# Side-chain replacements in a nanobody against a DUF1971 protein

The starting design is a 123-residue nanobody that sits against a DUF1971 domain-containing protein from Sphingopyxis, using all three CDR loops and part of its framework.

Target sequence: MLIADRGPPLPTGAAAYRQIGPFAAAEIPAGLLREHRLKPGAWGLLHVVTGAIRFRWDDASGGARRIAAGDTMLIPPGVPHHLEPEGPVTITIEFRALTASA

Starting nanobody: QVQLQESGGGLVQPGGSLRLSCAASGFDFDYIFQSWVRQAPGEGREWVSDILRSNGKTFYADSVKGRFTIARDNVKNTLYLLMDSLKSDDTAVYYCARIKNHDSRTTDPDDHWGQGTQVTVSS

Folding the sequences together gives this model.
């Protein structure tokens, strides 16, 4: 299930340019576990492959969500967030961007 | 400042093997991945393989899984790409990189890139 708590939405025509993972909980890069944000024009798709992980928004609205196997979290550019592993999990992250337009 | 120098490219027949090397000199403490990226003629750059700095876990594009192996020698400060069962589709310039951000593109100026080494697979 695609979860879209924040915008802007993934643009039509955004193409995958990188995938990282799979990461088990202990393998998740430390920068993802601290407040961070994606570069301008980059969207992330966080896929939970097995288990579950807590996703936390660090913007003014805040909030957290447990996301589980089969879920995908949409991460828009520039919105601060971080991951909170609470048990066994495997994740992948796909990054998408628009190609340059006329 | 780190400098990256690829070597080991060349002409090889289909089914052949090559080992690419990427020697690093200088100083760089802020990268999270060491990577290989390739660019075939007339195409954009493609991520080939990564090794995670923190624990050495390796990742591969589907197009190369089972055929390519990324490795590093932290004593020699050298990254390797062992390429087996080469196909014509593997013809490209291969770049090594040190990647600072998980969402980097193949042209991100914050990252460090080598100059590239040509691999040509033809009969």
């Amino acid at each position: 299930m695609l979860i879209a708590d924040r915008g802007p939405p993934l643009p039509t025509g955004a193409a995958a340019y990188r995938q990282i993972g799979p990461f088990a909980a202990a393998e998740i890069p430390a920068g993802l576990l601290r407040e961070h944000r994606l570069k301008p024009g980059a969207w992330g798709l966080l896929h939970v492959v097995t288990g579950a992980i807590r996703f936390r928004w660090d913007d003014a609205s805040g909030g957290a969500r447990r996301i589980a196997a089969g879920d995908t979290m949409l991460i828009p550019p520039g919105v601060p967030h971080h991951l909170e592993p609470e048990g066994p999990v495997t994740i992948t992250i796909e990054f998408r961007a628009l190609t340059a337009s006329a | 400042q780190v400098q990256l120098q690829e070597s080991g490219g060349g002409l090889v027949q289909p089914g052949g093997s090559l080992r690419l090397s990427c020697a690093a000199s200088g100083f760089d403490f802020d990268y999270i991945f060491q990577s290989w990226v390739r660019q075939a003629p007339g195409e954009g750059r493609e991520w080939v393989s990564d090794i995670l700095r923190s624990n050495g876990k390796t990742f591969y594009a589907d197009s190369v899984k089972g055929r390519f192996t990324i490795a590093r020698d932290n004593v020699k400060n050298t990254l390797y790409l062992l390429m087996d069962s080469l196909k014509s589709d593997d013809t490209a310039v291969y770049y090594c990189a040190r990647i600072k951000n998980h969402d980097s593109r193949t042209t991100d100026p914050d990252d460090h890139w080598g100059q590239g080494t040509q691999v040509t697979v033809s009969s």

The structures and binding effects described here, however plausible, are computed rather than measured. Numbering runs sequentially along each chain and follows no antibody scheme.

The nanobody's Asp50 forms a salt bridge with target Arg18, its Lys57 with target Glu27, and its Asp108 and Asp110 with target Lys39. Binder Phe33, Trp47 and Phe59 lie along the target stretch from Tyr17 to Phe23. In CDR3, His102 and Asp103 rest against target Phe95, while Asp103 and Arg105 make hydrogen bonds to the target backbone.

Each design is compared with the baseline, the best design so far.

## Phenylalanine in place of His102

Swapping in phenylalanine for His102 is predicted to make the nanobody a stronger binder. Histidine touches target Leu32, His36 and Phe95. Phenylalanine gives up His36 but adds Ile20, Pro29 and Gly31, and binder Leu52 also reaches Pro29. This largely nonpolar patch probably suits the more hydrophobic ring. The design becomes the baseline.

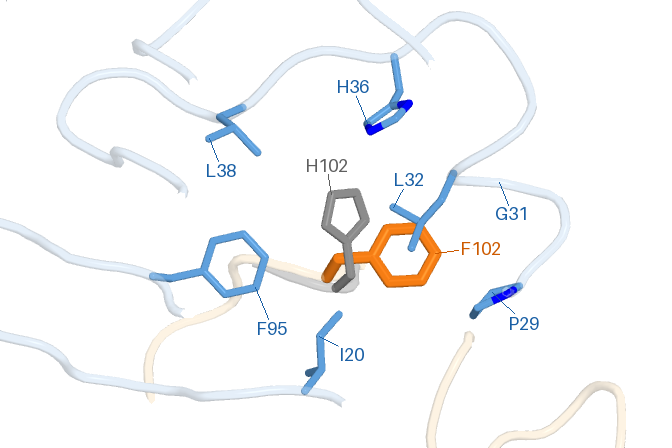
Phenylalanine (orange) in place of His102 (gray), with target residues including Ile20, Pro29, Leu32 and Phe95 in blue. Throughout, dashed lines are the polar contacts of just the one model drawn; a bond that most other predictions lack is treated as absent in the text.

## Serine in place of Lys57, aspartate in place of Thr107

With serine in place of Lys57 and aspartate in place of Thr107, the target is expected to be bound about as well as by the baseline, which stays. Serine loses the salt bridge to target Glu27, and binder Arg105 loses its hydrogen bond to target Gly41. Position 107 makes no lasting contact either way. Paired replacements can mask each other's effects.

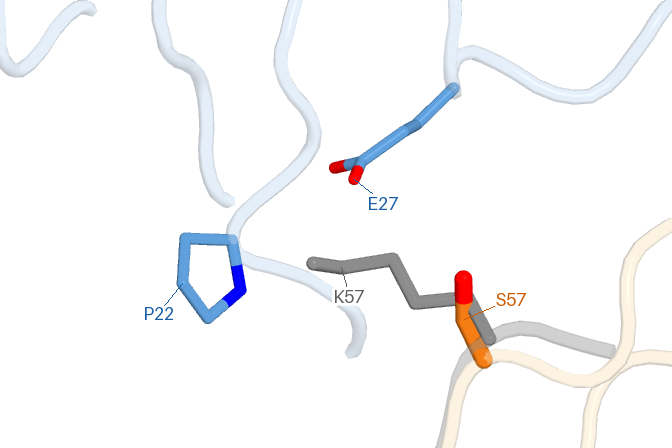
Serine in place of Lys57, near target Pro22 and Glu27.

## Histidine in place of Asp50, tryptophan in place of Leu52

Owing to histidine in place of Asp50 and tryptophan in place of Leu52, the modelled complex weakens sharply. The original residues pair with target Arg18 and touch target Pro29, respectively, but the variant cannot be placed reliably. Lost charge, added bulk or both could be responsible.

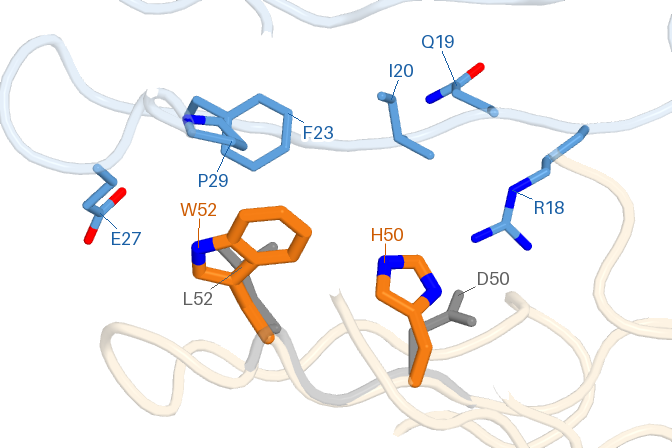
Binder His50 and Trp52 laid onto the baseline pose, near target Arg18, Ile20 and Pro29.

## Valine in place of Ser104

Swapping in valine for Ser104 leaves a much weaker predicted binder. Both residues only graze target Tyr17 and Arg18, and binder Arg105 even gains a hydrogen bond to target Pro40, so the contacts do not explain the drop. Branching close to the backbone may strain CDR3.

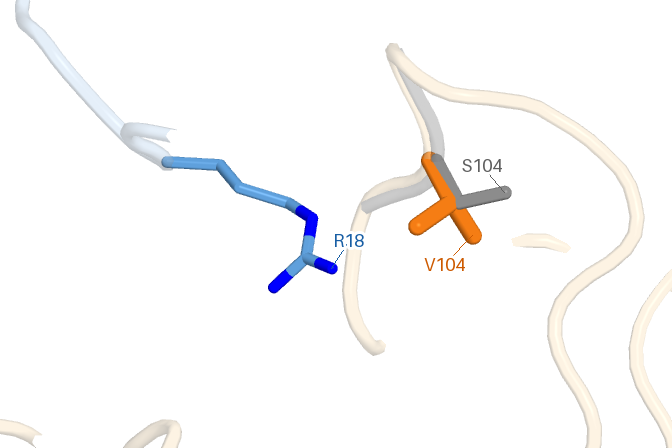
Valine in place of Ser104, beside target Arg18.

## Tryptophan in place of Thr107

With tryptophan in place of Thr107, predicted binding roughly matches the baseline's. The ring reaches target Ala100, where threonine has no stable partner, and binder Trp47, Lys57 and Phe59 gain packing. More contact need not mean a better design, and the replacement is not kept.

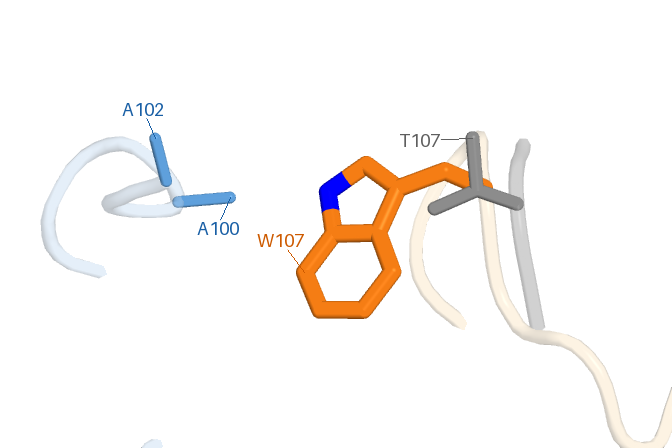
Tryptophan in place of Thr107, near target Ala100 and Ala102.

## Aspartate in place of Thr107

Owing to aspartate in place of Thr107, now alone, the computed complex strengthens, giving a new baseline. Neither residue holds a target contact, so the cause is unclear, though longer-range electrostatics may contribute. The result suggests that serine at 57 cancels this gain in the earlier pair.

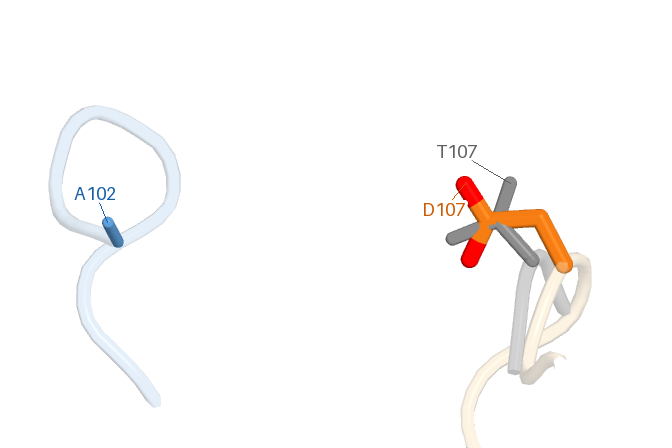
Aspartate in place of Thr107, near target Ala102.

## Proline in place of Ile32

Putting proline in place of Ile32 is predicted to leave a far weaker binder. Neither residue engages the target, and new hydrogen bonds from binder Asn55 and Phe102 do not account for a loss. Proline restricts the backbone and may distort CDR1.

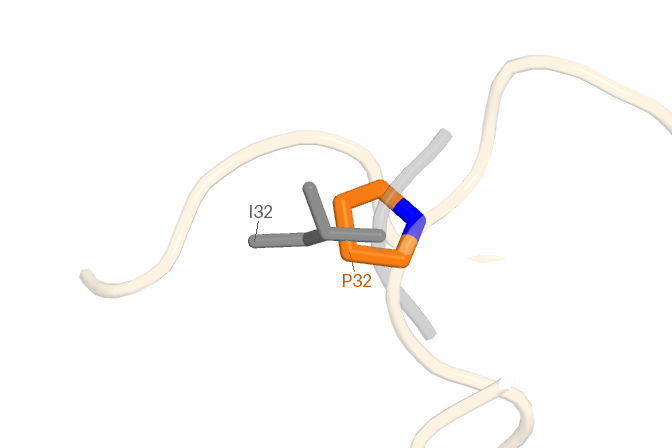
Proline in place of Ile32, with no target residue close enough to draw.

## Tyrosine in place of Asp110

Following replacement of Asp110 by tyrosine, the target is expected to be bound far worse than by the baseline. Aspartate pairs with target Lys39, whereas the variant has no dependable binding position. The cause could be the bulky ring as much as the missing charge.

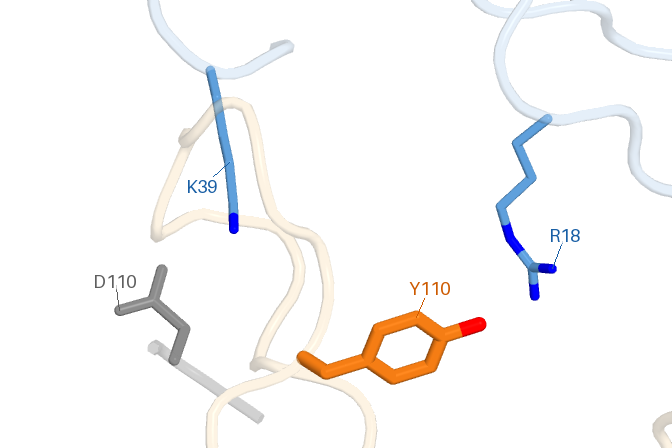
Tyrosine in place of Asp110, laid onto the baseline pose near target Arg18 and Lys39.

## Histidine in place of Asp50

With histidine alone in place of Asp50, the modelled complex weakens greatly, and again no trustworthy arrangement emerges. This replacement is therefore damaging even without tryptophan at 52, probably because a mostly neutral ring cannot supply the salt bridge to target Arg18.

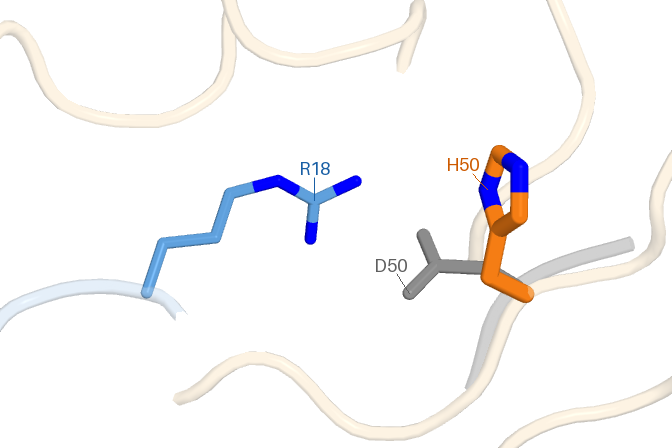
Histidine in place of Asp50, laid onto the baseline pose beside target Arg18.

## Isoleucine in place of Lys57, glycine in place of Ser104

Swapping in isoleucine for Lys57 and glycine for Ser104 gives a much weaker predicted binder. Isoleucine still touches target Glu27 but loses both the salt bridge to it and the hydrogen bond to the backbone of target Pro22. Glycine, like serine, scarcely meets the target, but may loosen CDR3. The two effects cannot be separated here.

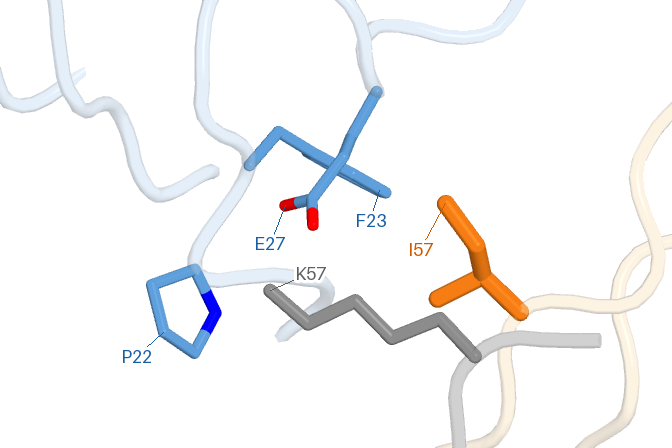
Isoleucine in place of Lys57, near target Pro22, Phe23 and Glu27.

## Asparagine in place of Asp108

With asparagine in place of Asp108, computed binding falls far below the baseline's. The salt bridge to target Lys39 dwindles to a glancing contact. Because asparagine is nearly the same size and shape as aspartate, the charge is probably what matters.

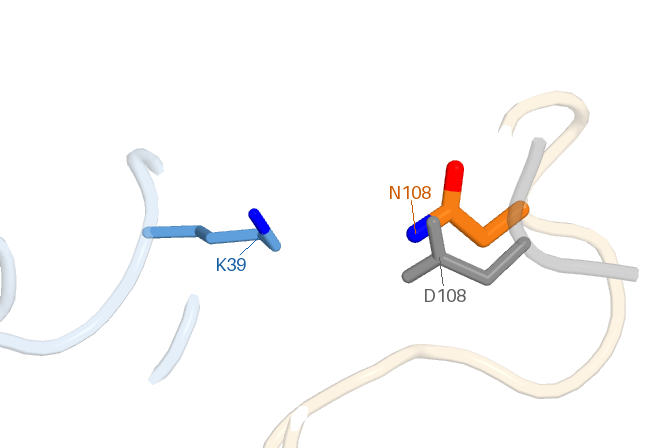
Asparagine in place of Asp108, beside target Lys39.

## Leucine in place of Phe33, serine in place of Asn101

Owing to leucine in place of Phe33 and serine in place of Asn101, the predicted complex strengthens. Position 33 shifts its packing from target Ile20 to Arg18, while position 101 largely withdraws from target Lys39.

Elsewhere in the binder, Asp50 now also packs against target Arg18, the Phe102 backbone hydrogen-bonds to that arginine, and Ser104 hydrogen-bonds to target Lys39. Binder Lys57 and Phe102 shed some packing, and Asp110 loses its salt bridge, which thus appears dispensable. The smaller side chains may let the interface resettle, but neither can be credited alone. Both join the baseline.

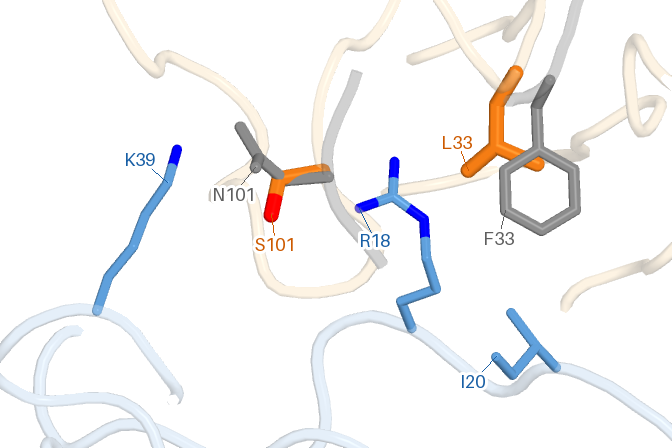
Leucine in place of Phe33 and serine in place of Asn101, with target Arg18, Ile20 and Lys39.

## Glycine in place of Phe102

Swapping in glycine for Phe102 is expected to leave a far weaker binder. The ring that covers target Ile20, Pro29, Leu32 and Phe95 is gone, and the nanobody's placement becomes uncertain. Together with the histidine comparison, this points to Phe102 as a hydrophobic anchor.

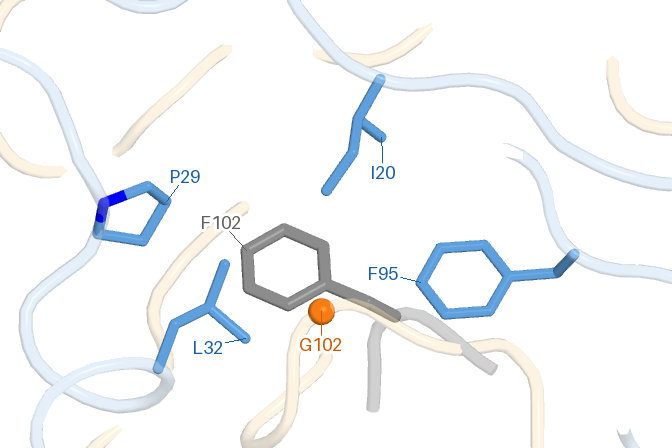
Glycine in place of Phe102, with target Ile20, Pro29, Leu32 and Phe95.

## Proline in place of Arg105

Following replacement of Arg105 by proline, the target is predicted to be bound about as well as before. Arginine lies against target Tyr17 and Ala97 and hydrogen-bonds to Gly41, while proline only brushes target Tyr17 and Lys39. Those contacts may be worth little, or proline's rigidity may compensate. The baseline keeps arginine.

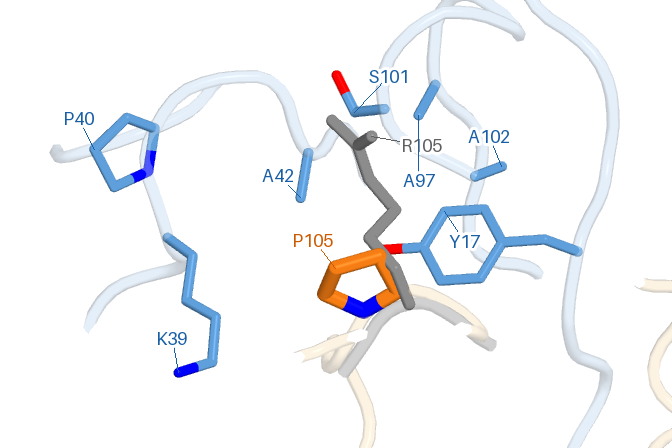
Proline in place of Arg105, near target Tyr17, Lys39 and Ala97.

## Tyrosine in place of Asp50, aspartate in place of Lys57

With tyrosine in place of Asp50 and aspartate in place of Lys57, the modelled complex weakens severely. The salt-bridge partners of target Arg18 and Glu27 both disappear, and no convincing pose remains. Repulsion between the new aspartate and Glu27 may add to the loss.

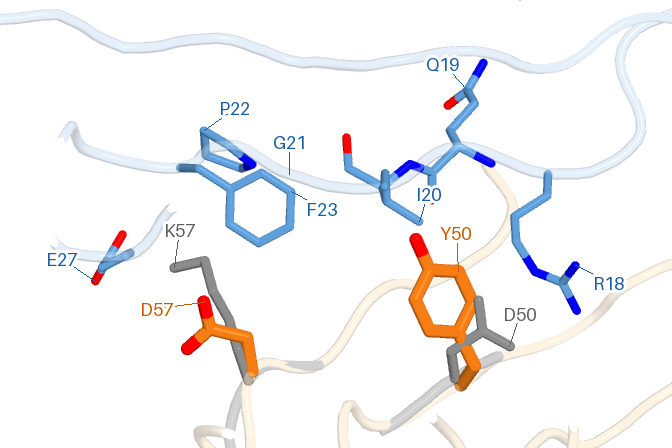
Binder Tyr50 and Asp57 laid onto the baseline pose, near target Arg18, Phe23 and Glu27.

## Threonine in place of Ser104

Putting threonine in place of Ser104 leaves a much weaker predicted binder. The backbone hydrogen bond to target Arg18 survives, but the hydrogen bond to target Lys39 gives way to packing, and binder Asp108 loses its salt bridge to that lysine. Threonine branches as valine does, suggesting that this position tolerates branching poorly.

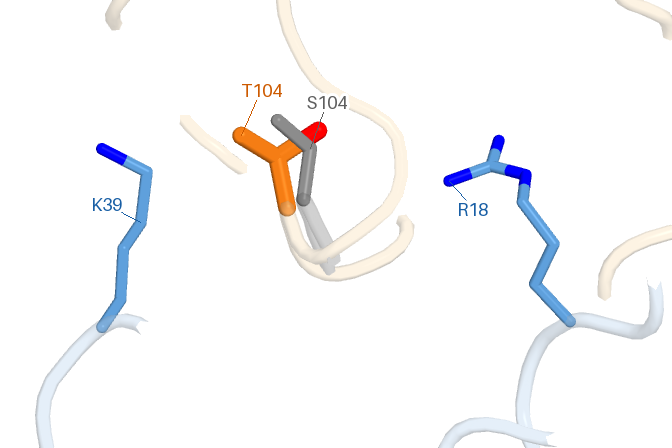
Threonine in place of Ser104, with target Arg18 and Lys39.

## What the target wants from a binder

The best design carries Leu33, Ser101, Phe102 and Asp107, and is predicted to bind far better than the start.

Final nanobody: QVQLQESGGGLVQPGGSLRLSCAASGFDFDYILQSWVRQAPGEGREWVSDILRSNGKTFYADSVKGRFTIARDNVKNTLYLLMDSLKSDDTAVYYCARIKSFDSRTDDPDDHWGQGTQVTVSS

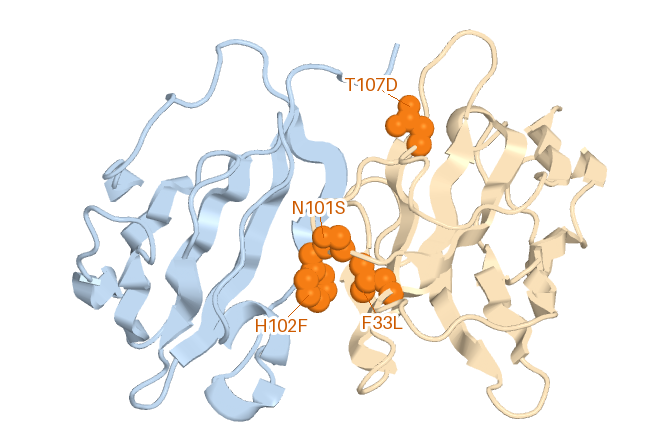
The final complex, with the target pale blue, the binder pale orange and side chains that differ from the start as orange spheres.

The predictions favor a hydrophobic ring at binder position 102, facing target Ile20, Pro29, Leu32 and Phe95. Around it they favor complementary charges: aspartate at 50 for target Arg18, aspartate at 108 for target Lys39 and, judging only from paired replacements, lysine at 57 for target Glu27. Binder Trp47, Phe59 and Asp103 also carry the interface, though no design varies them.

The predictions further prefer a small, unbranched serine at 104, aspartate at 107, and leucine at 33 together with serine at 101, while position 105 accepts proline. They argue against removing the charge at 50 or 108, stripping the ring from 102, or introducing tyrosine at 110 or proline at 32, even though neither of those last two positions holds a contact in the final complex.